The starting design is a nanobody that lies across a helix and a neighbouring strand of its target, adenylate kinase from Lactobacillales.

Target sequence: MEYIFLSGVHGVGKSTLLERISKDKNITIESISNLIRQAGNEIKESNKLTKNIPNNQNLWKQELNKKILLDDKKIILDGHFCLLNSKGEVVVLPDNTFEGTKMSKIIFKKEKNEIIKQRIENRDNIIWELETIKLLQSLEEKRAIFFSRKFDIPLFIFDNNELYKDLLEFI

Starting nanobody: EVQLVESGGGLVQAGGSLRLSCVASGINFFDFDRAWYRQPPGNERDWVATIIDDLRKYADSVKGRFTVSRDNAKNTLYLQMNSLEPEDTATYYCWDIFLQIWGQGTLVTVSS

Co-folded model of the target and the binder:
Amino acid sequence: MEYIFLSGVHGVGKSTLLERISKDKNITIESISNLIRQAGNEIKESNKLTKNIPNNQNLWKQELNKKILLDDKKIILDGHFCLLNSKGEVVVLPDNTFEGTKMSKIIFKKEKNEIIKQRIENRDNIIWELETIKLLQSLEEKRAIFFSRKFDIPLFIFDNNELYKDLLEFI
Amino acid sequence: EVQLVESGGGLVQAGGSLRLSCVASGINFFDFDRAWYRQPPGNERDWVATIIDDLRKYADSVKGRFTVSRDNAKNTLYLQMNSLEPEDTATYYCWDIFLQIWGQGTLVTVSS
Repeated sequence: MEYIFLSGVHGVGKSTLLERISKDKNITIESISNLIRQAGNEIKESNKLTKNIPNNQNLWKQELNKKILLDDKKIILDGHFCLLNSKGEVVVLPDNTFEGTKMSKIIFKKEKNEIIKQRIENRDNIIWELETIKLLQSLEEKRAIFFSRKFDIPLFIFDNNELYKDLLEFI
Repeated sequence: EVQLVESGGGLVQAGGSLRLSCVASGINFFDFDRAWYRQPPGNERDWVATIIDDLRKYADSVKGRFTVSRDNAKNTLYLQMNSLEPEDTATYYCWDIFLQIWGQGTLVTVSS
């Protein structure tokens, strides 16, 4: 029924952190993009008409609820509150994006902007402007805080490795 | 309830300048993180500029000509528009990023 939301910008190191947590805690890792993909695959398998893909906002929530019901483990959902579009605009997801879900806690993964830039360049062979990374991470953090305050959801900001023991207790 | 009111629009010749204002009434959860958008006649609304704290980002079409700034004491966001072109003709809207509300808009007309 409940899940923990892990937010952080692309290149911040969420995958590495989640892999580390999975060794120390009994958790299931999910992502909104993977949940949408899994729901689309299930539609293909049960229905030969692949052109009918309904509302993606409902599909990932339904798939998430299946995983919660089938699994006794805590679920950490890898995601973000903000997107960068092809025009260079930072777009904030509507507040109702998570409506009808049980977000119980928020973890915000933070990193030095220069390290994020280096990781994106090394992995994706794409050079992002440092100012764009700064703006995106600042807004992602502010949205995590805003969402936490608006819905009375506990928030943990993970900005250095010394906090790892505290993070495990938060989870 | 927070309301956003834009002002400063008008008719200006190409090459001219205008300064738009967006005044917020009420208390904002995060001070003055806002964006400017514009809607040319008969077209969709386009992003112009965003300001988050000290950080500013601009659409490619306005870089070097437009500057976004703010005065926290007056709850006011500004858009300084220089070297205006006829293609800048639009209704300009202020958008509050966190409250996800629009202002009413202010019309800018740039004559050739």

All structures and binding effects here are computed, so experiments might show something different. Numbering runs sequentially along each chain and follows no antibody scheme.

The nanobody's CDR loops cover the helix around target L135, L139 and F146, while binder D33 and D53 form salt bridges with target K142. Framework residues Y37 and W47 meet the strand at target E89.

Which should bind more strongly, the starting design or its F30→L + L55→R variant? Binder F30 rests on target F146, and L55 on target K134 and L135.

The starting design is predicted to be far stronger and remains the current lead. L30 finds no steady contact. R55 forms a salt bridge with target E131 but brings its positive charge near K134, a repulsion that may offset the gain.

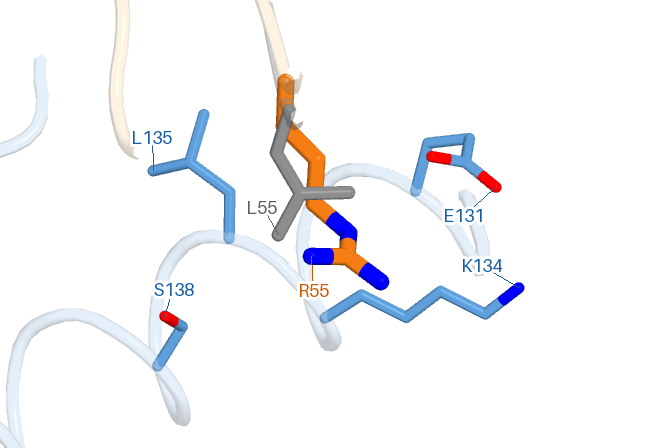
L55→R beside target E131, K134, L135 and S138, with the old side chain gray, the new one orange and target residues blue. Dashes in these pictures mark polar contacts in a single prediction; the description keeps to bonds found in a majority of the models.

Is I97→L + F98→D a poorer binder than the current lead? Both CDR3 residues touch target L139, and F98 also covers target K142, R143 and F146.

Yes, it is predicted to be poorer. L97 keeps target L139 and adds V92, but D98 makes only a backbone hydrogen bond to target R143. Losing the ring's nonpolar packing is the likely cost.

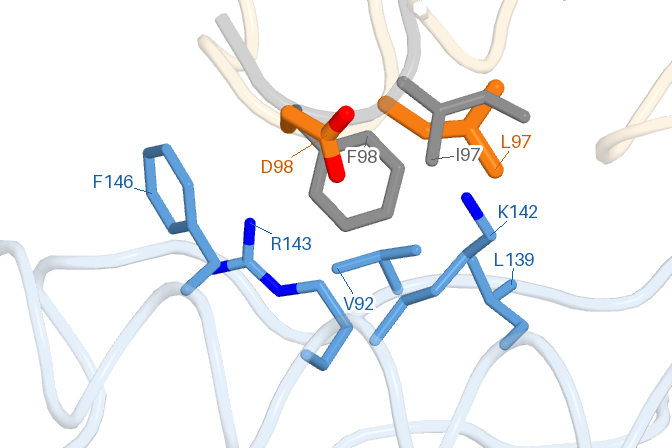
I97→L + F98→D among target V92, L139, K142, R143 and F146.

Would you estimate that F29→E + D53→E strengthens, weakens or preserves binding? Binder F29 has no steady contact, while D53 pairs with target K142.

Preserves it, by this estimate. E29 stays free and E53 retains the salt bridge, so a longer acid seems tolerable here. Neither mutation is kept.

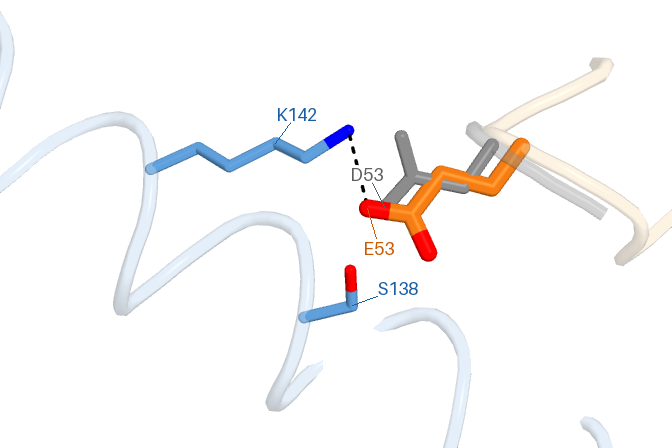
D53→E beside target S138 and K142.

Is F30→W + F98→W better, worse or the same as the current lead? Both phenylalanines touch target F146, with F98 also reaching target L139, K142 and R143.

About the same, as modelled, so the lead stays. Both tryptophans reach target F146, and W98 keeps target K142 and R143 but loses L139. The larger rings find no new partners.

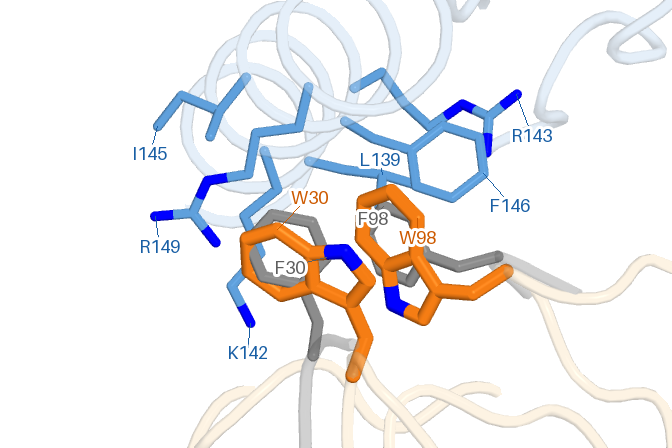
F30→W + F98→W around target L139, K142, R143 and F146.

How would you rank I52→V + L99→Y against the current lead? Binder I52 sits on target L135, L139 and K142, while L99 has no steady contact.

The variant is predicted to be stronger, and both mutations carry forward. V52 keeps the two target leucines, Y99 grazes target F146, and binder D53 gains a hydrogen bond to target S138. Valine may let CDR2 settle better, though either mutation could be responsible.

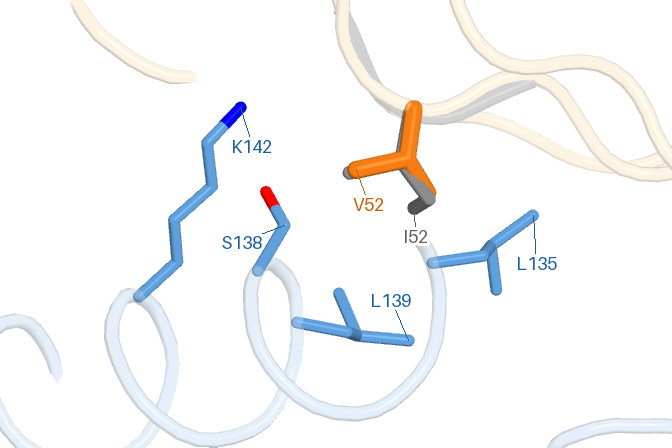
I52→V beside target L135, S138, L139 and K142.

Does V52→L + L55→W make a poorer binder than this new lead? V52 touches target L135 and L139, and L55 touches target K134 and L135.

Yes, a far poorer one in the prediction. Those contacts persist and W55 adds target E131, but binder K57 loses its hold on target G88 and T132. The added bulk may crowd CDR2 against the helix.

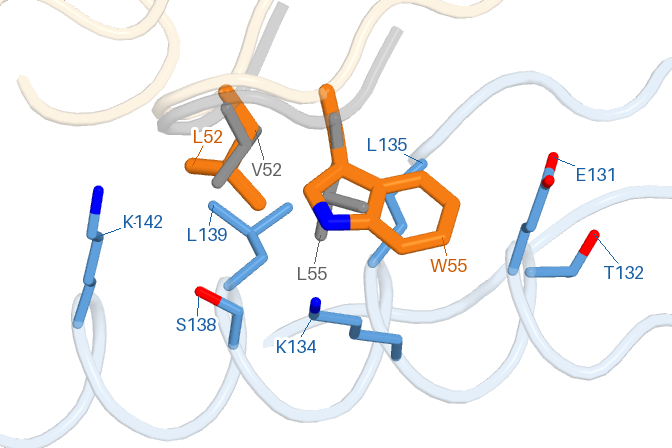
V52→L + L55→W near target E131, T132, K134, L135 and L139.

Should D53→E + L55→V strengthen, weaken or preserve binding? D53 bonds with target S138 and K142, while L55 leans on target K134 and L135.

Weaken it, by this estimate. Both positions keep their partners and V55 adds target E131. Nearby, binder D54 gains a salt bridge to target K134, while K57 trades target G88 and T132 for L135. These mixed changes give no clear cause.

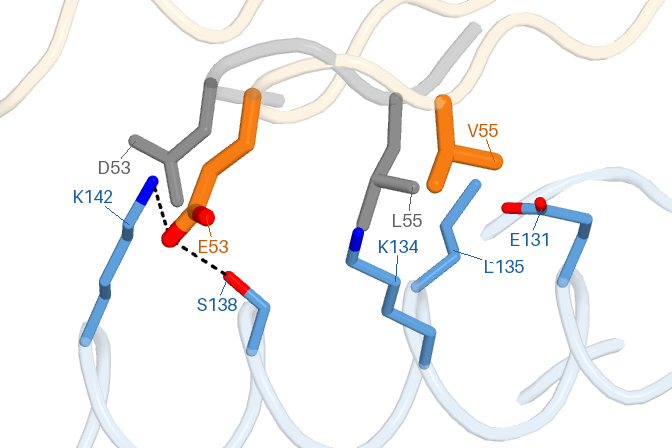
D53→E + L55→V along target E131, K134, L135, S138 and K142.

Is F98→W + Q100→Y better, worse or the same for binding? F98 covers target K142, R143 and F146. Q100 rests on target P94 and hydrogen bonds to the target backbone at L93 and D95.

Worse, as computed. W98 keeps that packing, and Y100 stays on P94 but bonds to the backbone of target V92 instead. Since W98 appeared in a neutral pair earlier, losing glutamine's hydrogen bonds is the likelier cause.

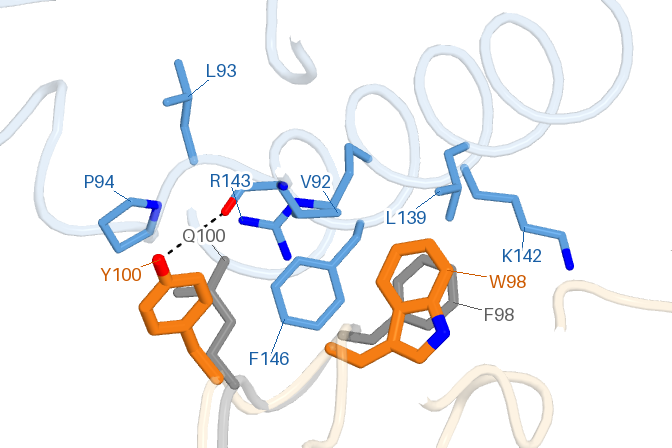
F98→W + Q100→Y near target V92, L93, P94, R143 and F146.

Which should bind more strongly, I97→Y + F98→I or the current lead? I97 touches target V92 and L139, and F98 lies against target K142, R143 and F146.

The variant is predicted to be stronger and becomes the current lead. Y97 extends its contacts to target V90, while I98 preserves the old packing and a backbone hydrogen bond to target R143. Binder D33 gains target L139, and F30 leaves target F146. Together, the mutations may better fill the space between strand and helix.

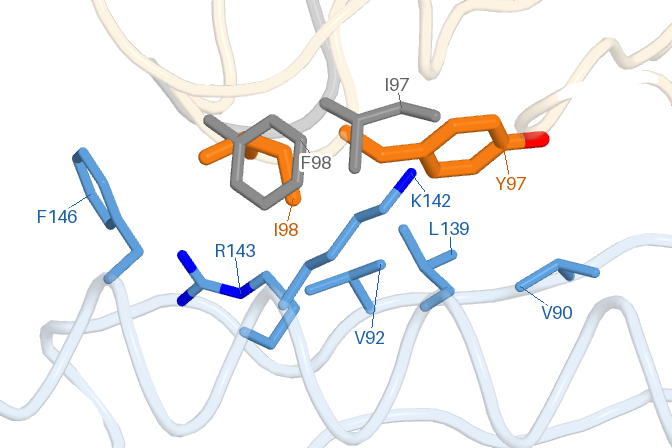
I97→Y + F98→I among target V90, V92, L139, K142, R143 and F146.

Is D53→Y + I98→N a poorer binder than that design? D53 bonds with target S138 and K142, and I98 contacts target K142, R143 and F146.

Yes, it is modelled as poorer. Y53 touches the same partners without the hydrogen bond or salt bridge. N98 keeps the backbone bond but packs only against target F146. Either loss could matter.

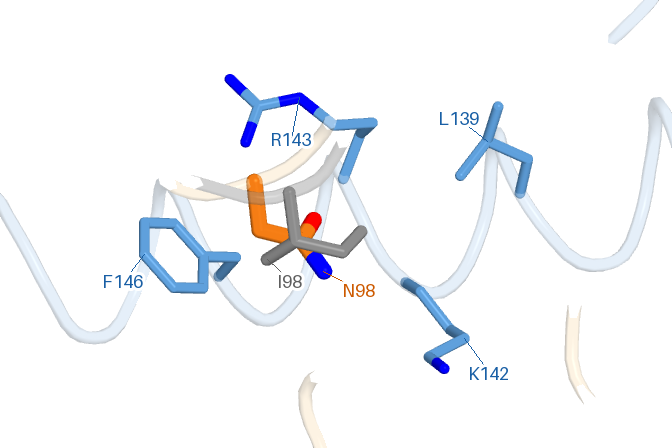
I98→N beside target L139, K142, R143 and F146.

Do you expect F29→Y + F30→P to strengthen, weaken or preserve binding? In the current lead, F29 touches target F146 and R149, and F30 touches target K142 and I145.

The estimate is that binding is preserved, and the lead stays. Neither new residue holds a steady contact, but binder D31 gains a salt bridge with target K142. That may compensate, or these CDR1 rings may contribute little.

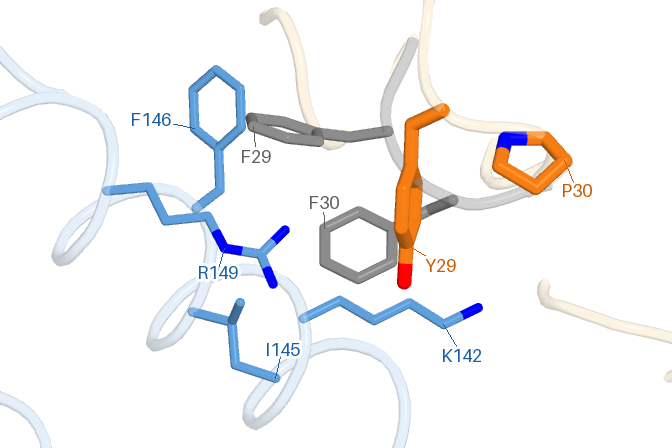
F29→Y + F30→P near target K142, I145, F146 and R149.

Is V52→E + Y97→Q better, worse or the same as the current lead? V52 rests on target L135 and L139, and Y97 on target V90, V92 and L139.

Far worse, as predicted. The variant cannot be placed reliably, so its contacts are unknown. A charge and a polar amide probably suit this hydrophobic patch poorly.

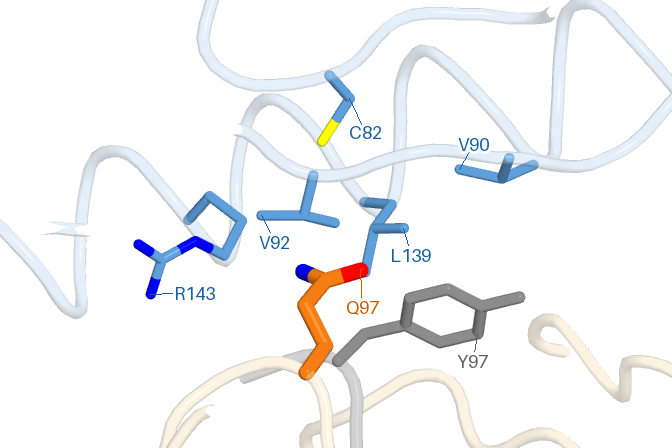
Y97→Q, laid onto the earlier design's pose, near target V90, V92 and L139.

How does F29→D + K57→Y rank against the current lead? F29 contacts target F146 and R149, while K57 lies against target G88 and L135.

The lead is predicted to bind more strongly. D29 only brushes target R149, and Y57 only skims target G88, T132 and L135. Since F29 was replaceable earlier, a rigid ring fitting less well than flexible lysine is a plausible cause.

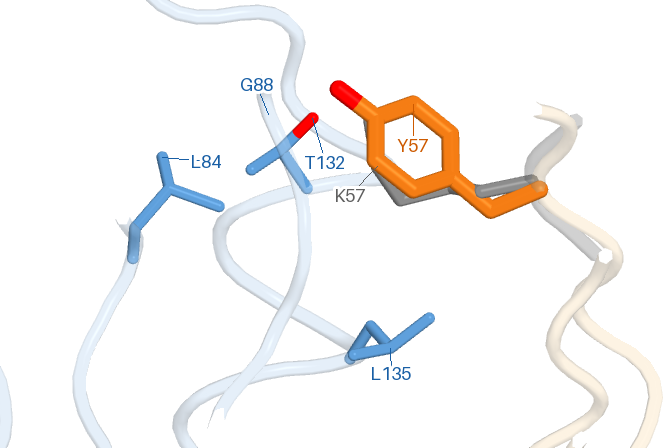
K57→Y beside target L84, G88, T132 and L135.

Is F30→D + L55→I a poorer binder than the current lead? F30 touches target K142 and I145, and L55 touches target K134 and L135.

No, it is modelled as equivalent, and the lead is unchanged. D30 has no steady contact, suggesting that ring is dispensable. I55 keeps both partners and adds target E131, consistent with its similar size and nonpolar character.

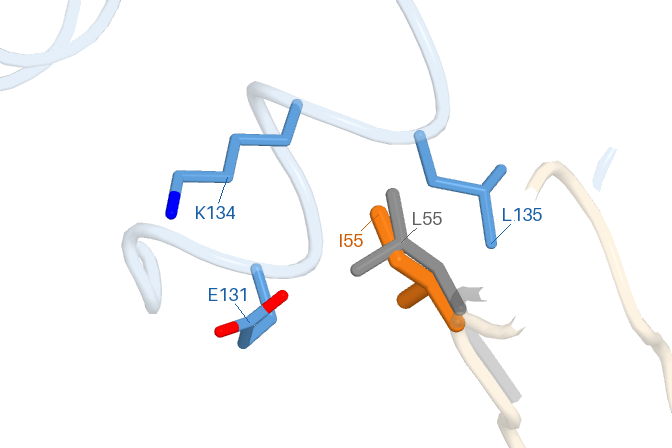
L55→I beside target E131, K134 and L135.

Would V52→I + D53→Y strengthen, weaken or preserve binding? V52 sits on target L135 and L139, next to the bonds from D53 to target S138 and K142.

Weaken it greatly, by this estimate. I52 keeps both leucines, but Y53 hardly reaches its partners. Losing the acid's bonds probably hurts, and the extra bulk at 52 may add to the cost.

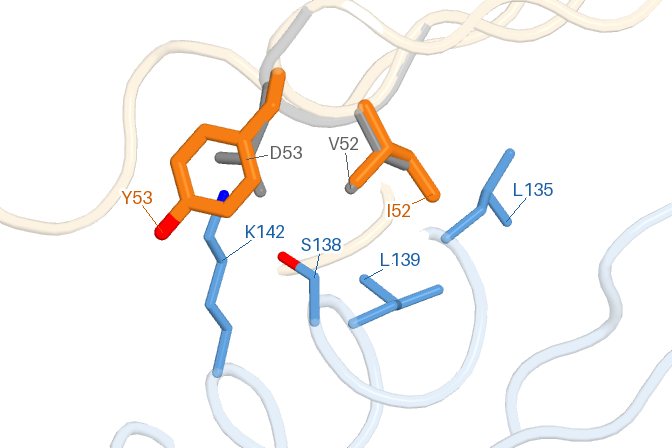
V52→I + D53→Y along target L135, S138, L139 and K142.

Is L55→R + Y97→I better, worse or the same for binding? L55 contacts target K134 and L135, while Y97 spans target V90, V92 and L139.

Worse, as computed. As in the first round, R55 pairs with target E131 but approaches the like charge of K134. I97 no longer reaches target V90. Repulsion and reduced packing may both contribute.

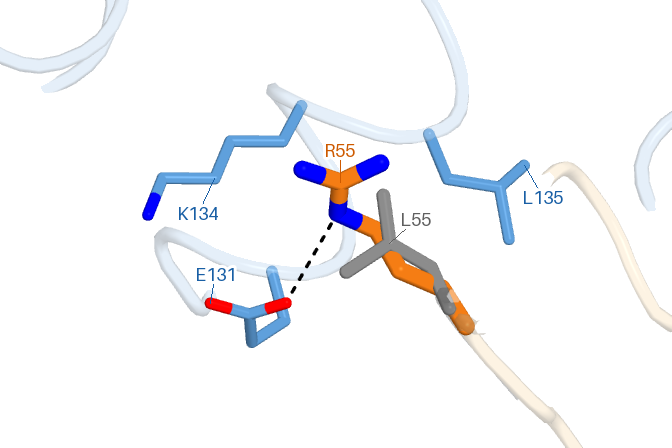
L55→R beside target E131, K134 and L135.

Which should bind more strongly, F29→W + I98→W or the current lead? F29 touches target F146 and R149, and I98 touches target K142, R143 and F146.

The lead is predicted to be stronger. W29 has no steady contact, and W98 stops packing against target R143. Binder Y97 and Y99 lose target V90 and F146 respectively. Despite new polar contacts nearby, tryptophan's bulk may unsettle CDR3.

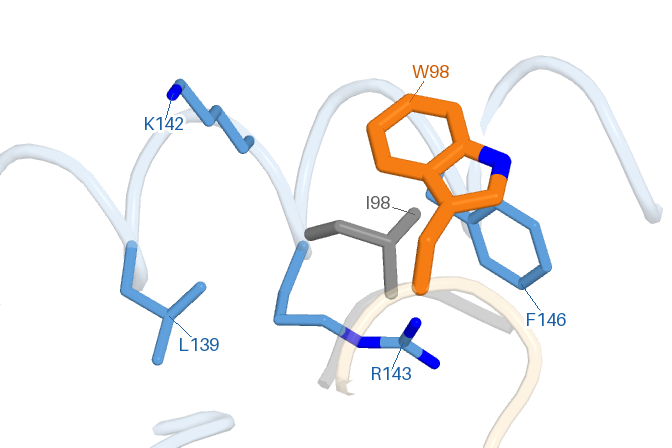
I98→W beside target L139, K142, R143 and F146.

The best design overall carries I52→V + I97→Y + F98→I + L99→Y. It is predicted to bind far better than the start, with a confidently modelled interface.

Final sequence: EVQLVESGGGLVQAGGSLRLSCVASGINFFDFDRAWYRQPPGNERDWVATIVDDLRKYADSVKGRFTVSRDNAKNTLYLQMNSLEPEDTATYYCWDYIYQIWGQGTLVTVSS

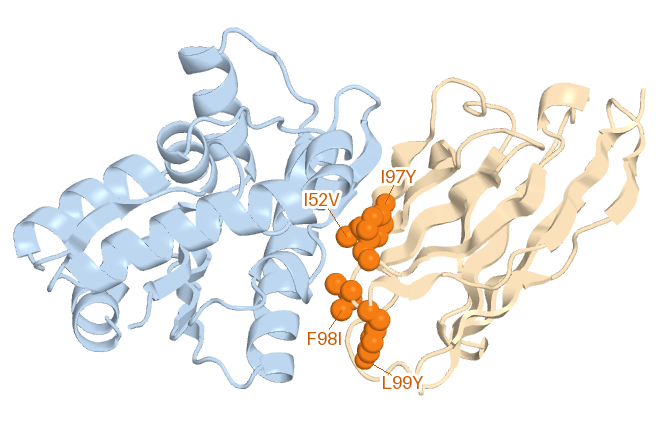
The final complex, with the target pale blue, the binder pale orange and side chains that differ from the start as orange spheres.

The predictions favor a close hydrophobic fit bordered by polar bonds, although paired mutations leave individual contributions uncertain. In CDR2, they favor a small valine at 52 against target L135 and L139, an acid at 53 for target S138 and K142, leucine or isoleucine at 55, and lysine at 57. In CDR3, they favor tyrosine at 97 reaching target V90, isoleucine at 98 and tyrosine at 99 against target F146, and glutamine at 100 bonding to the target backbone.

Binder positions 29 and 30 appear more forgiving. The changes to avoid, by these predictions, are extra bulk or charge at 52 and 55, tyrosine at 53, 57 or 100, and smaller polar side chains at 97 or 98. Tryptophan brings no predicted gain in any pair tried.